Researcher: Which surface does this nanobody cover on the DUF3515 domain-containing protein from Nocardioides?
Target: MGPALVGCGGGDGGDGGGPVEVEAPDLAGADAAACASLLDDLPATLAGQEAREVSPGSAPAAAWGDPALVLTCGVAEPAGLDEFASCQVVDGVDWFVPPEQLDDPGGDVLMTTIGTRPRVSLLVPADLRGPTSSTALVELADPVKDDLEKVDRCG
Starting nanobody: QVQLQESGGGLVQAGGSLRLSCAASGSTSSIKFMGWYRQAPGKEREFVAAISRGGSTYYADSVKGRFTISRDNAKNTVYLQMNSLKPEDTAVYYCAVWLYSNPVFPYWGQGTQVTVSS

Modeller: It covers the target's R129–G130 loop, a helical stretch from P131 to D142, and a neighboring patch including Q88, V90, L102 and M111. Numbering is sequential along each chain, not by an antibody scheme. All structures and binding effects here are computed and would need experiments to confirm them.

Researcher: What does S101T do in the nanobody's CDR3, where serine only grazes target L102?

Modeller: It is predicted to be harmless. Threonine grazes L102 too, so the extra methyl seems to add little, and the starting design remains the running best.

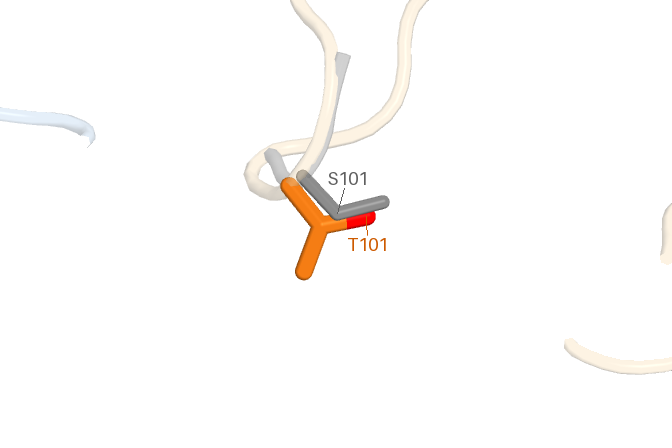
S101T, with no target residue near enough to draw; close-ups show old side chains in gray, new ones in orange and target residues in blue. Throughout, dashed lines are the polar contacts of just the one model drawn; the description keeps to bonds found in a majority of the models.

Researcher: And F105Y? This CDR3 phenylalanine rests against target Q88, V90, V97, L102, M111 and L137.

Modeller: The calculation strongly disfavors it, finding no reliable binding arrangement. A hydroxyl is probably hard to accommodate in this largely nonpolar patch.

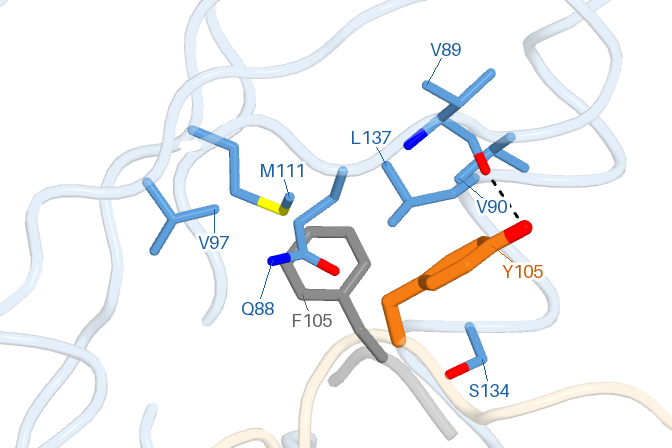
F105Y beside target Q88, V90, M111 and L137.

Researcher: Suppose we combine F33I, W98L and P103H. F33 in CDR1 and W98 in CDR3 cover target G130 and P131, and W98 hydrogen-bonds to S134. P103 touches target R129 and makes a backbone hydrogen bond with G130.

Modeller: That variant is predicted to be very harmful, with no dependable placement. Losing two aromatic rings may matter, but the replacements cannot be judged separately.

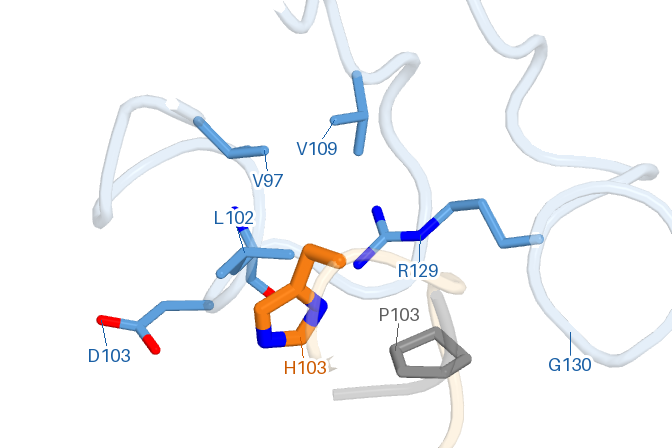
P103H overlaid on the earlier pose, near target R129 and G130.

Researcher: What about F105S, at the ring lying against target V90, M111 and their neighbors?

Modeller: It is heavily disfavored by the calculation. Serine hydrogen-bonds to target Q88, but the ring's packing disappears, as does the salt bridge from nanobody R45 to target D91. A small polar group seems a poor match for this greasy surface.

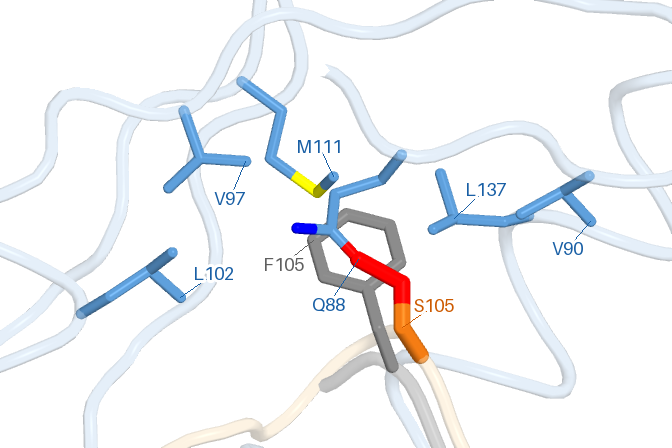
F105S with target Q88, V90, L102 and M111.

Researcher: How does F33G fare alone, given that the phenylalanine covers target G130 and P131?

Modeller: It is predicted to be very harmful, and the docking becomes uncertain. Glycine and proline offer a surface well suited to a flat ring, and the replacement presumably leaves it uncovered.

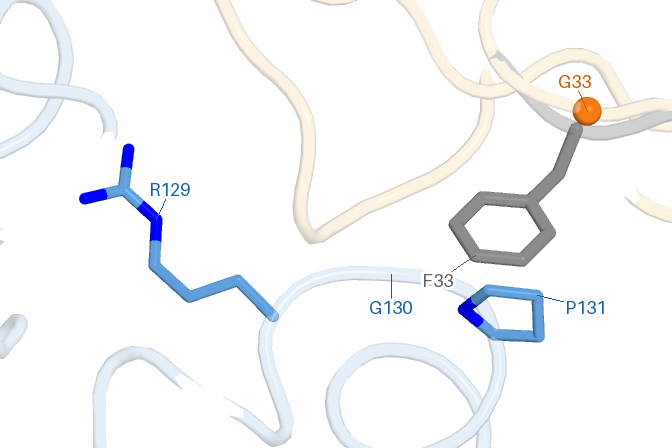
F33G superimposed on the earlier pose, by target G130 and P131.

Researcher: Take W98R. The tryptophan lies against target G130, P131 and S134, and hydrogen-bonds to that serine.

Modeller: The calculation strongly disfavors it and gives no trustworthy complex. Arginine can donate hydrogen bonds, but probably cannot stand in for the broad, rigid ring.

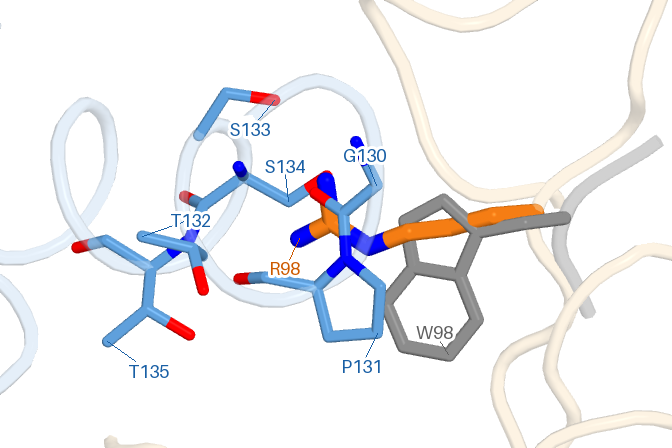
W98R laid over the earlier pose, near target G130, P131 and S134.

Researcher: And P106F, where the CDR3 proline just brushes target S134?

Modeller: It is predicted to be very harmful, leaving no convincing fit. So light a contact does not explain that; proline may shape the loop, or phenylalanine may be too bulky.

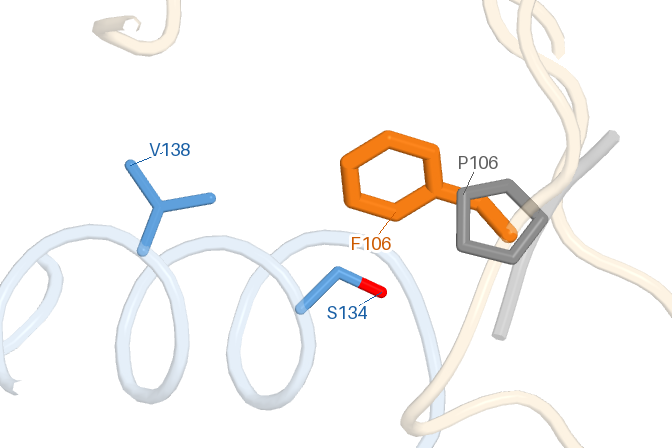
P106F placed on the earlier pose, beside target S134 and V138.

Researcher: What happens with N102Y, P103T and F105V together? The old residues touch, respectively, target L102, the R129–G130 loop and the patch around V90.

Modeller: This variant is favored by the calculation and becomes the running best. Y102 still meets target L102, while T103 keeps the backbone bond to G130 and adds a hydrogen bond to R129. V105 reaches only Q88 and V90, and nanobody V104 picks up target V109. The new polar bond may help, but no single replacement can take the credit.

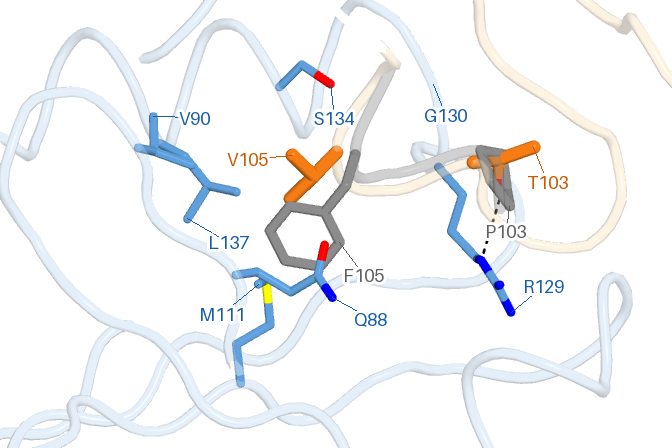
F105V and P103T with target Q88, V90, R129 and G130.

Researcher: From there, what does T103D do? Threonine hydrogen-bonds to target R129 and, through its backbone, to G130.

Modeller: It is predicted to be helpful and is carried into the running best. Aspartate retains the backbone bond and forms a salt bridge with R129, so complementary charge is the likely reason. Nanobody Y102 also gains a hydrogen bond to target Q88, and V104 gains packing against target V97 and L102.

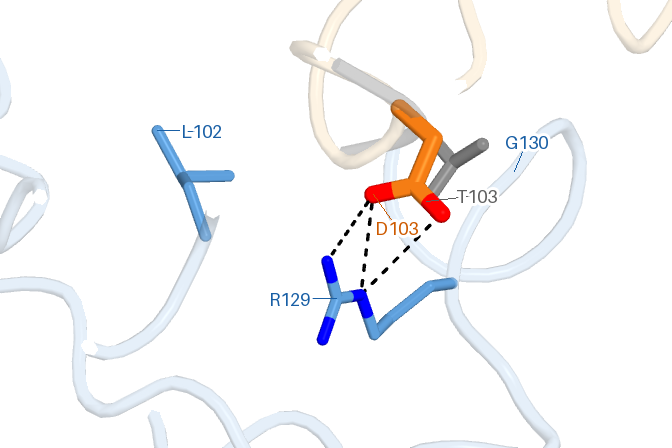
T103D near target L102, R129 and G130.

Researcher: Consider A50G, W98V and D103E. A50 in CDR2 touches target P131, W98 spans G130, P131 and S134, and D103 pairs with R129.

Modeller: The calculation strongly disfavors the combination, which has no reliable binding mode. Reduced cover over P131 is a plausible cause, though the three effects are entangled.

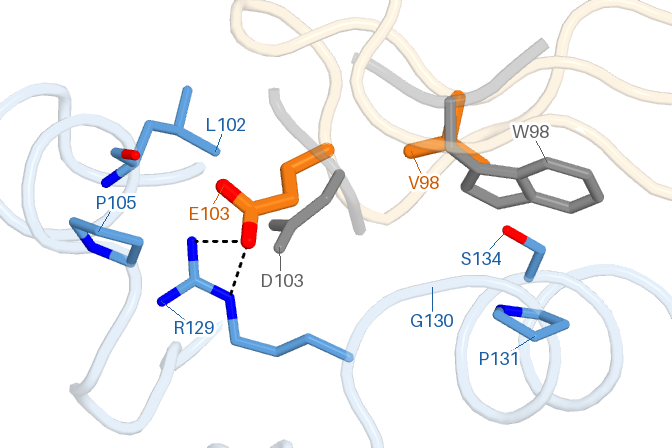
D103E and W98V with target R129, G130, P131 and S134.

Researcher: What about W98F, Y102N and D103P? W98 hydrogen-bonds to target G130 and S134, Y102 contacts Q88 and L102, and D103 bridges to R129.

Modeller: Together they are predicted to be very harmful, and the placement is unresolved. Phenylalanine lacks tryptophan's hydrogen-bond donor and proline lacks the charge; either loss could contribute.

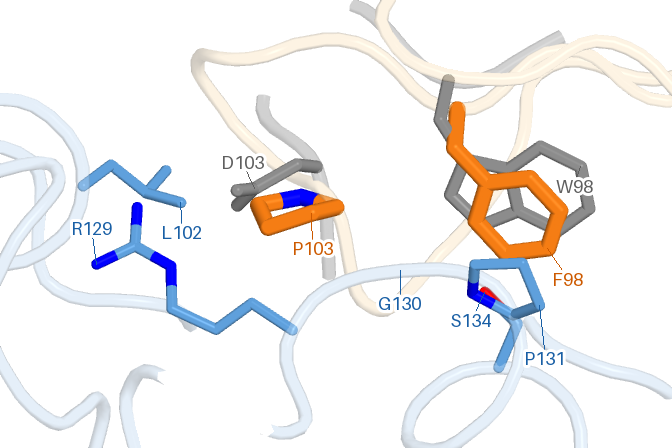
W98F and D103P overlaid on the earlier pose, near target R129, P131 and S134.

Researcher: And D103E with V105T and P106L? D103 pairs with target R129, V105 touches Q88 and V90, and P106 now rests on S134.

Modeller: This too is heavily disfavored by the calculation, without a credible docked structure. A hydroxyl at 105 or loss of the proline might be responsible, but neither is isolated here.

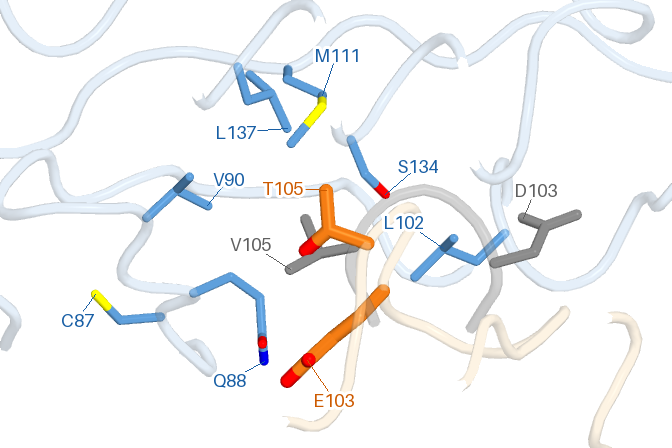
D103E and V105T superimposed on the earlier pose, with target Q88, V90 and L102.

Researcher: How does D103E fare by itself, at the salt bridge to target R129?

Modeller: It is predicted to be harmful, though less severely than those combinations. Glutamate keeps the bridge and backbone bond, but nanobody F33 loses its packing on target G130, W98 its hydrogen bond to G130, and Y102 its bond to Q88. The extra methylene probably nudges the neighbors out of place, so aspartate stays.

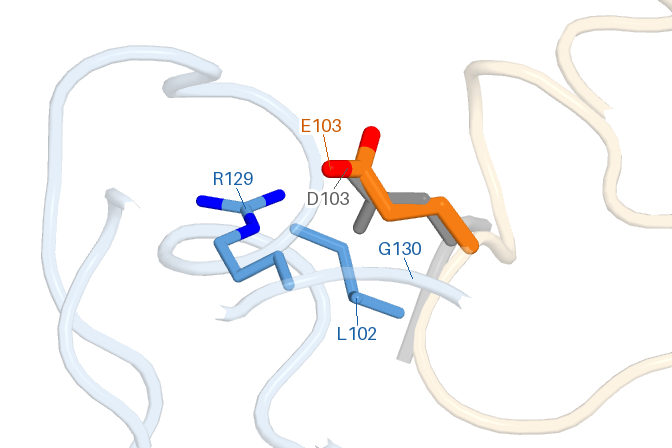
D103E beside target L102, R129 and G130.

Researcher: And Y102N alone? The tyrosine lies against target Q88 and L102, with a hydrogen bond to Q88.

Modeller: The calculation favors it, so the original asparagine returns in the running best. It preserves the Q88 bond and L102 contact, while nanobody V104 loses contacts with target V97, V109 and S133. The ring appears unnecessary, but these contacts do not explain the gain.

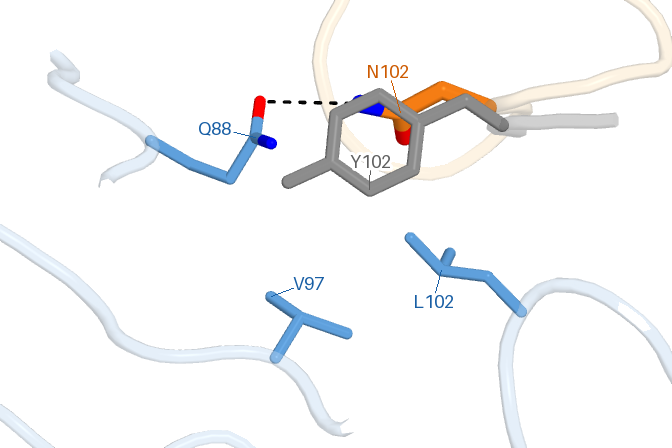
Y102N with target Q88, V97 and L102.

Researcher: What does V104I do? This CDR3 valine touches target M111 and R129, and its backbone hydrogen-bonds to S134.

Modeller: It is predicted to be harmless, with no real gain, so valine stays. Isoleucine keeps those contacts and adds target L102, but nanobody R45 loses touch with V138 and P106 with S134. The changes may cancel.

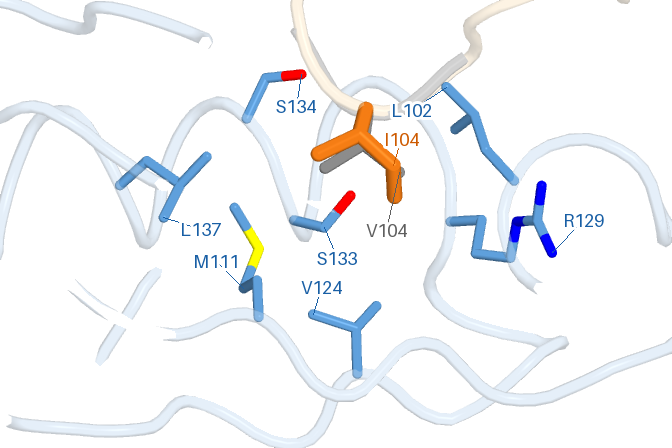
V104I among target L102, M111, R129 and S134.

Researcher: What about W98A, at the ring that covers target G130 and P131 and bonds to S134?

Modeller: It is strongly disfavored by the calculation. Alanine makes no lasting target contact and the nanobody shifts, suggesting that tryptophan anchors its position.

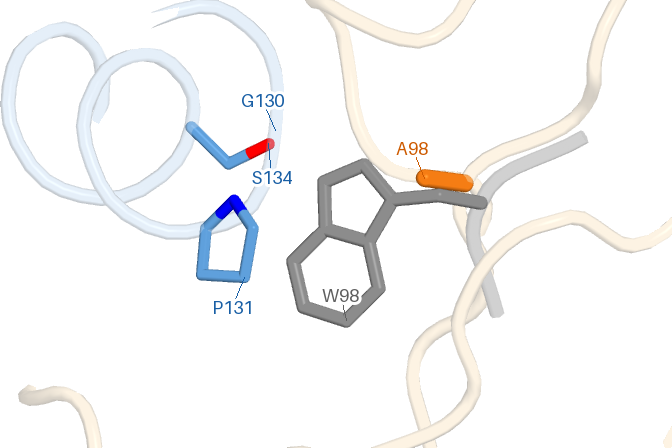
W98A near target G130, P131 and S134.

Researcher: And F33Y, at the other ring over target G130 and P131?

Modeller: The calculation is neutral, and the running best keeps phenylalanine. Tyrosine covers the same residues, suggesting that the ring does the work and the hydroxyl is tolerated.

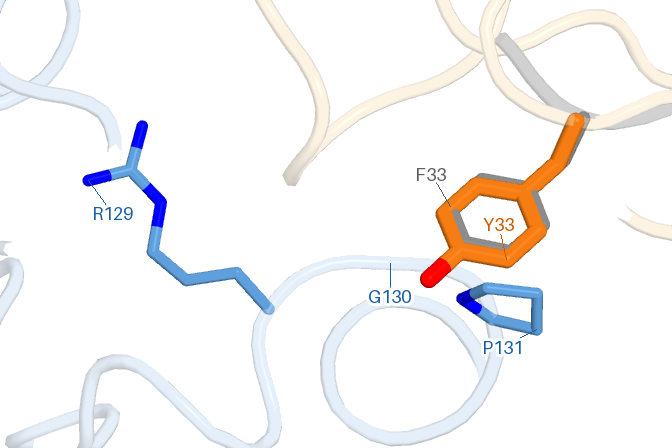
F33Y beside target R129, G130 and P131.

Researcher: How about V105I, where valine touches target Q88 and V90?

Modeller: It is predicted to be harmless but no better, and is not carried forward. Isoleucine also reaches target M111 and L137, so filling more of this patch apparently does not guarantee a gain.

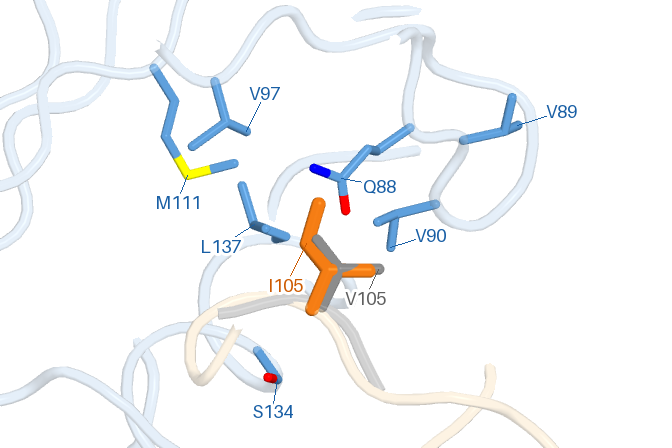
V105I with target Q88, V90, M111 and L137.

Researcher: Which design is best overall?

Modeller: The one reached with Y102N. It differs from the start only by P103D and F105V, yet is predicted to be far better, with a confidently modelled interface.
Final nanobody: QVQLQESGGGLVQAGGSLRLSCAASGSTSSIKFMGWYRQAPGKEREFVAAISRGGSTYYADSVKGRFTISRDNAKNTVYLQMNSLKPEDTAVYYCAVWLYSNDVVPYWGQGTQVTVSS

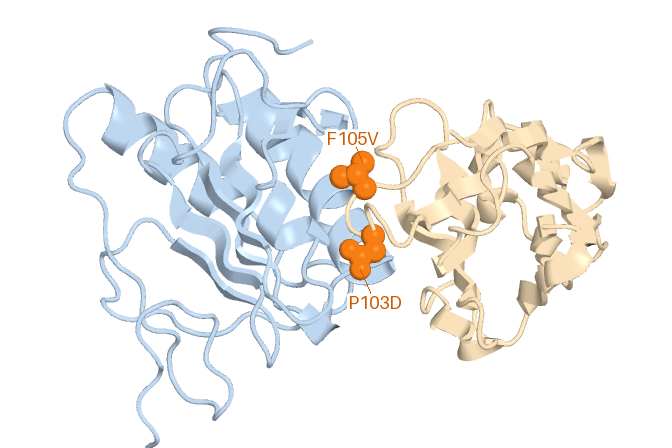
The final complex, with the target pale blue, the nanobody pale orange and side chains that differ from the start as orange spheres.

Researcher: So what does this target want from a binder?

Modeller: The predictions favor aromatic cover over target G130 and P131: phenylalanine or tyrosine at nanobody position 33, and tryptophan at 98, which also bonds to S134. They favor aspartate at 103 facing target R129, asparagine at 102 by Q88, valine or isoleucine at 104 and 105 against the nonpolar patch, and proline at 106. In the framework, Y37 and F47 meet target T135 and R45 pairs with D91, though none of these is varied. The predictions argue against removing the rings at 33 or 98, putting hydroxyl-bearing side chains at 105, swapping proline 106 for a bulky residue, or lengthening the acid at 103.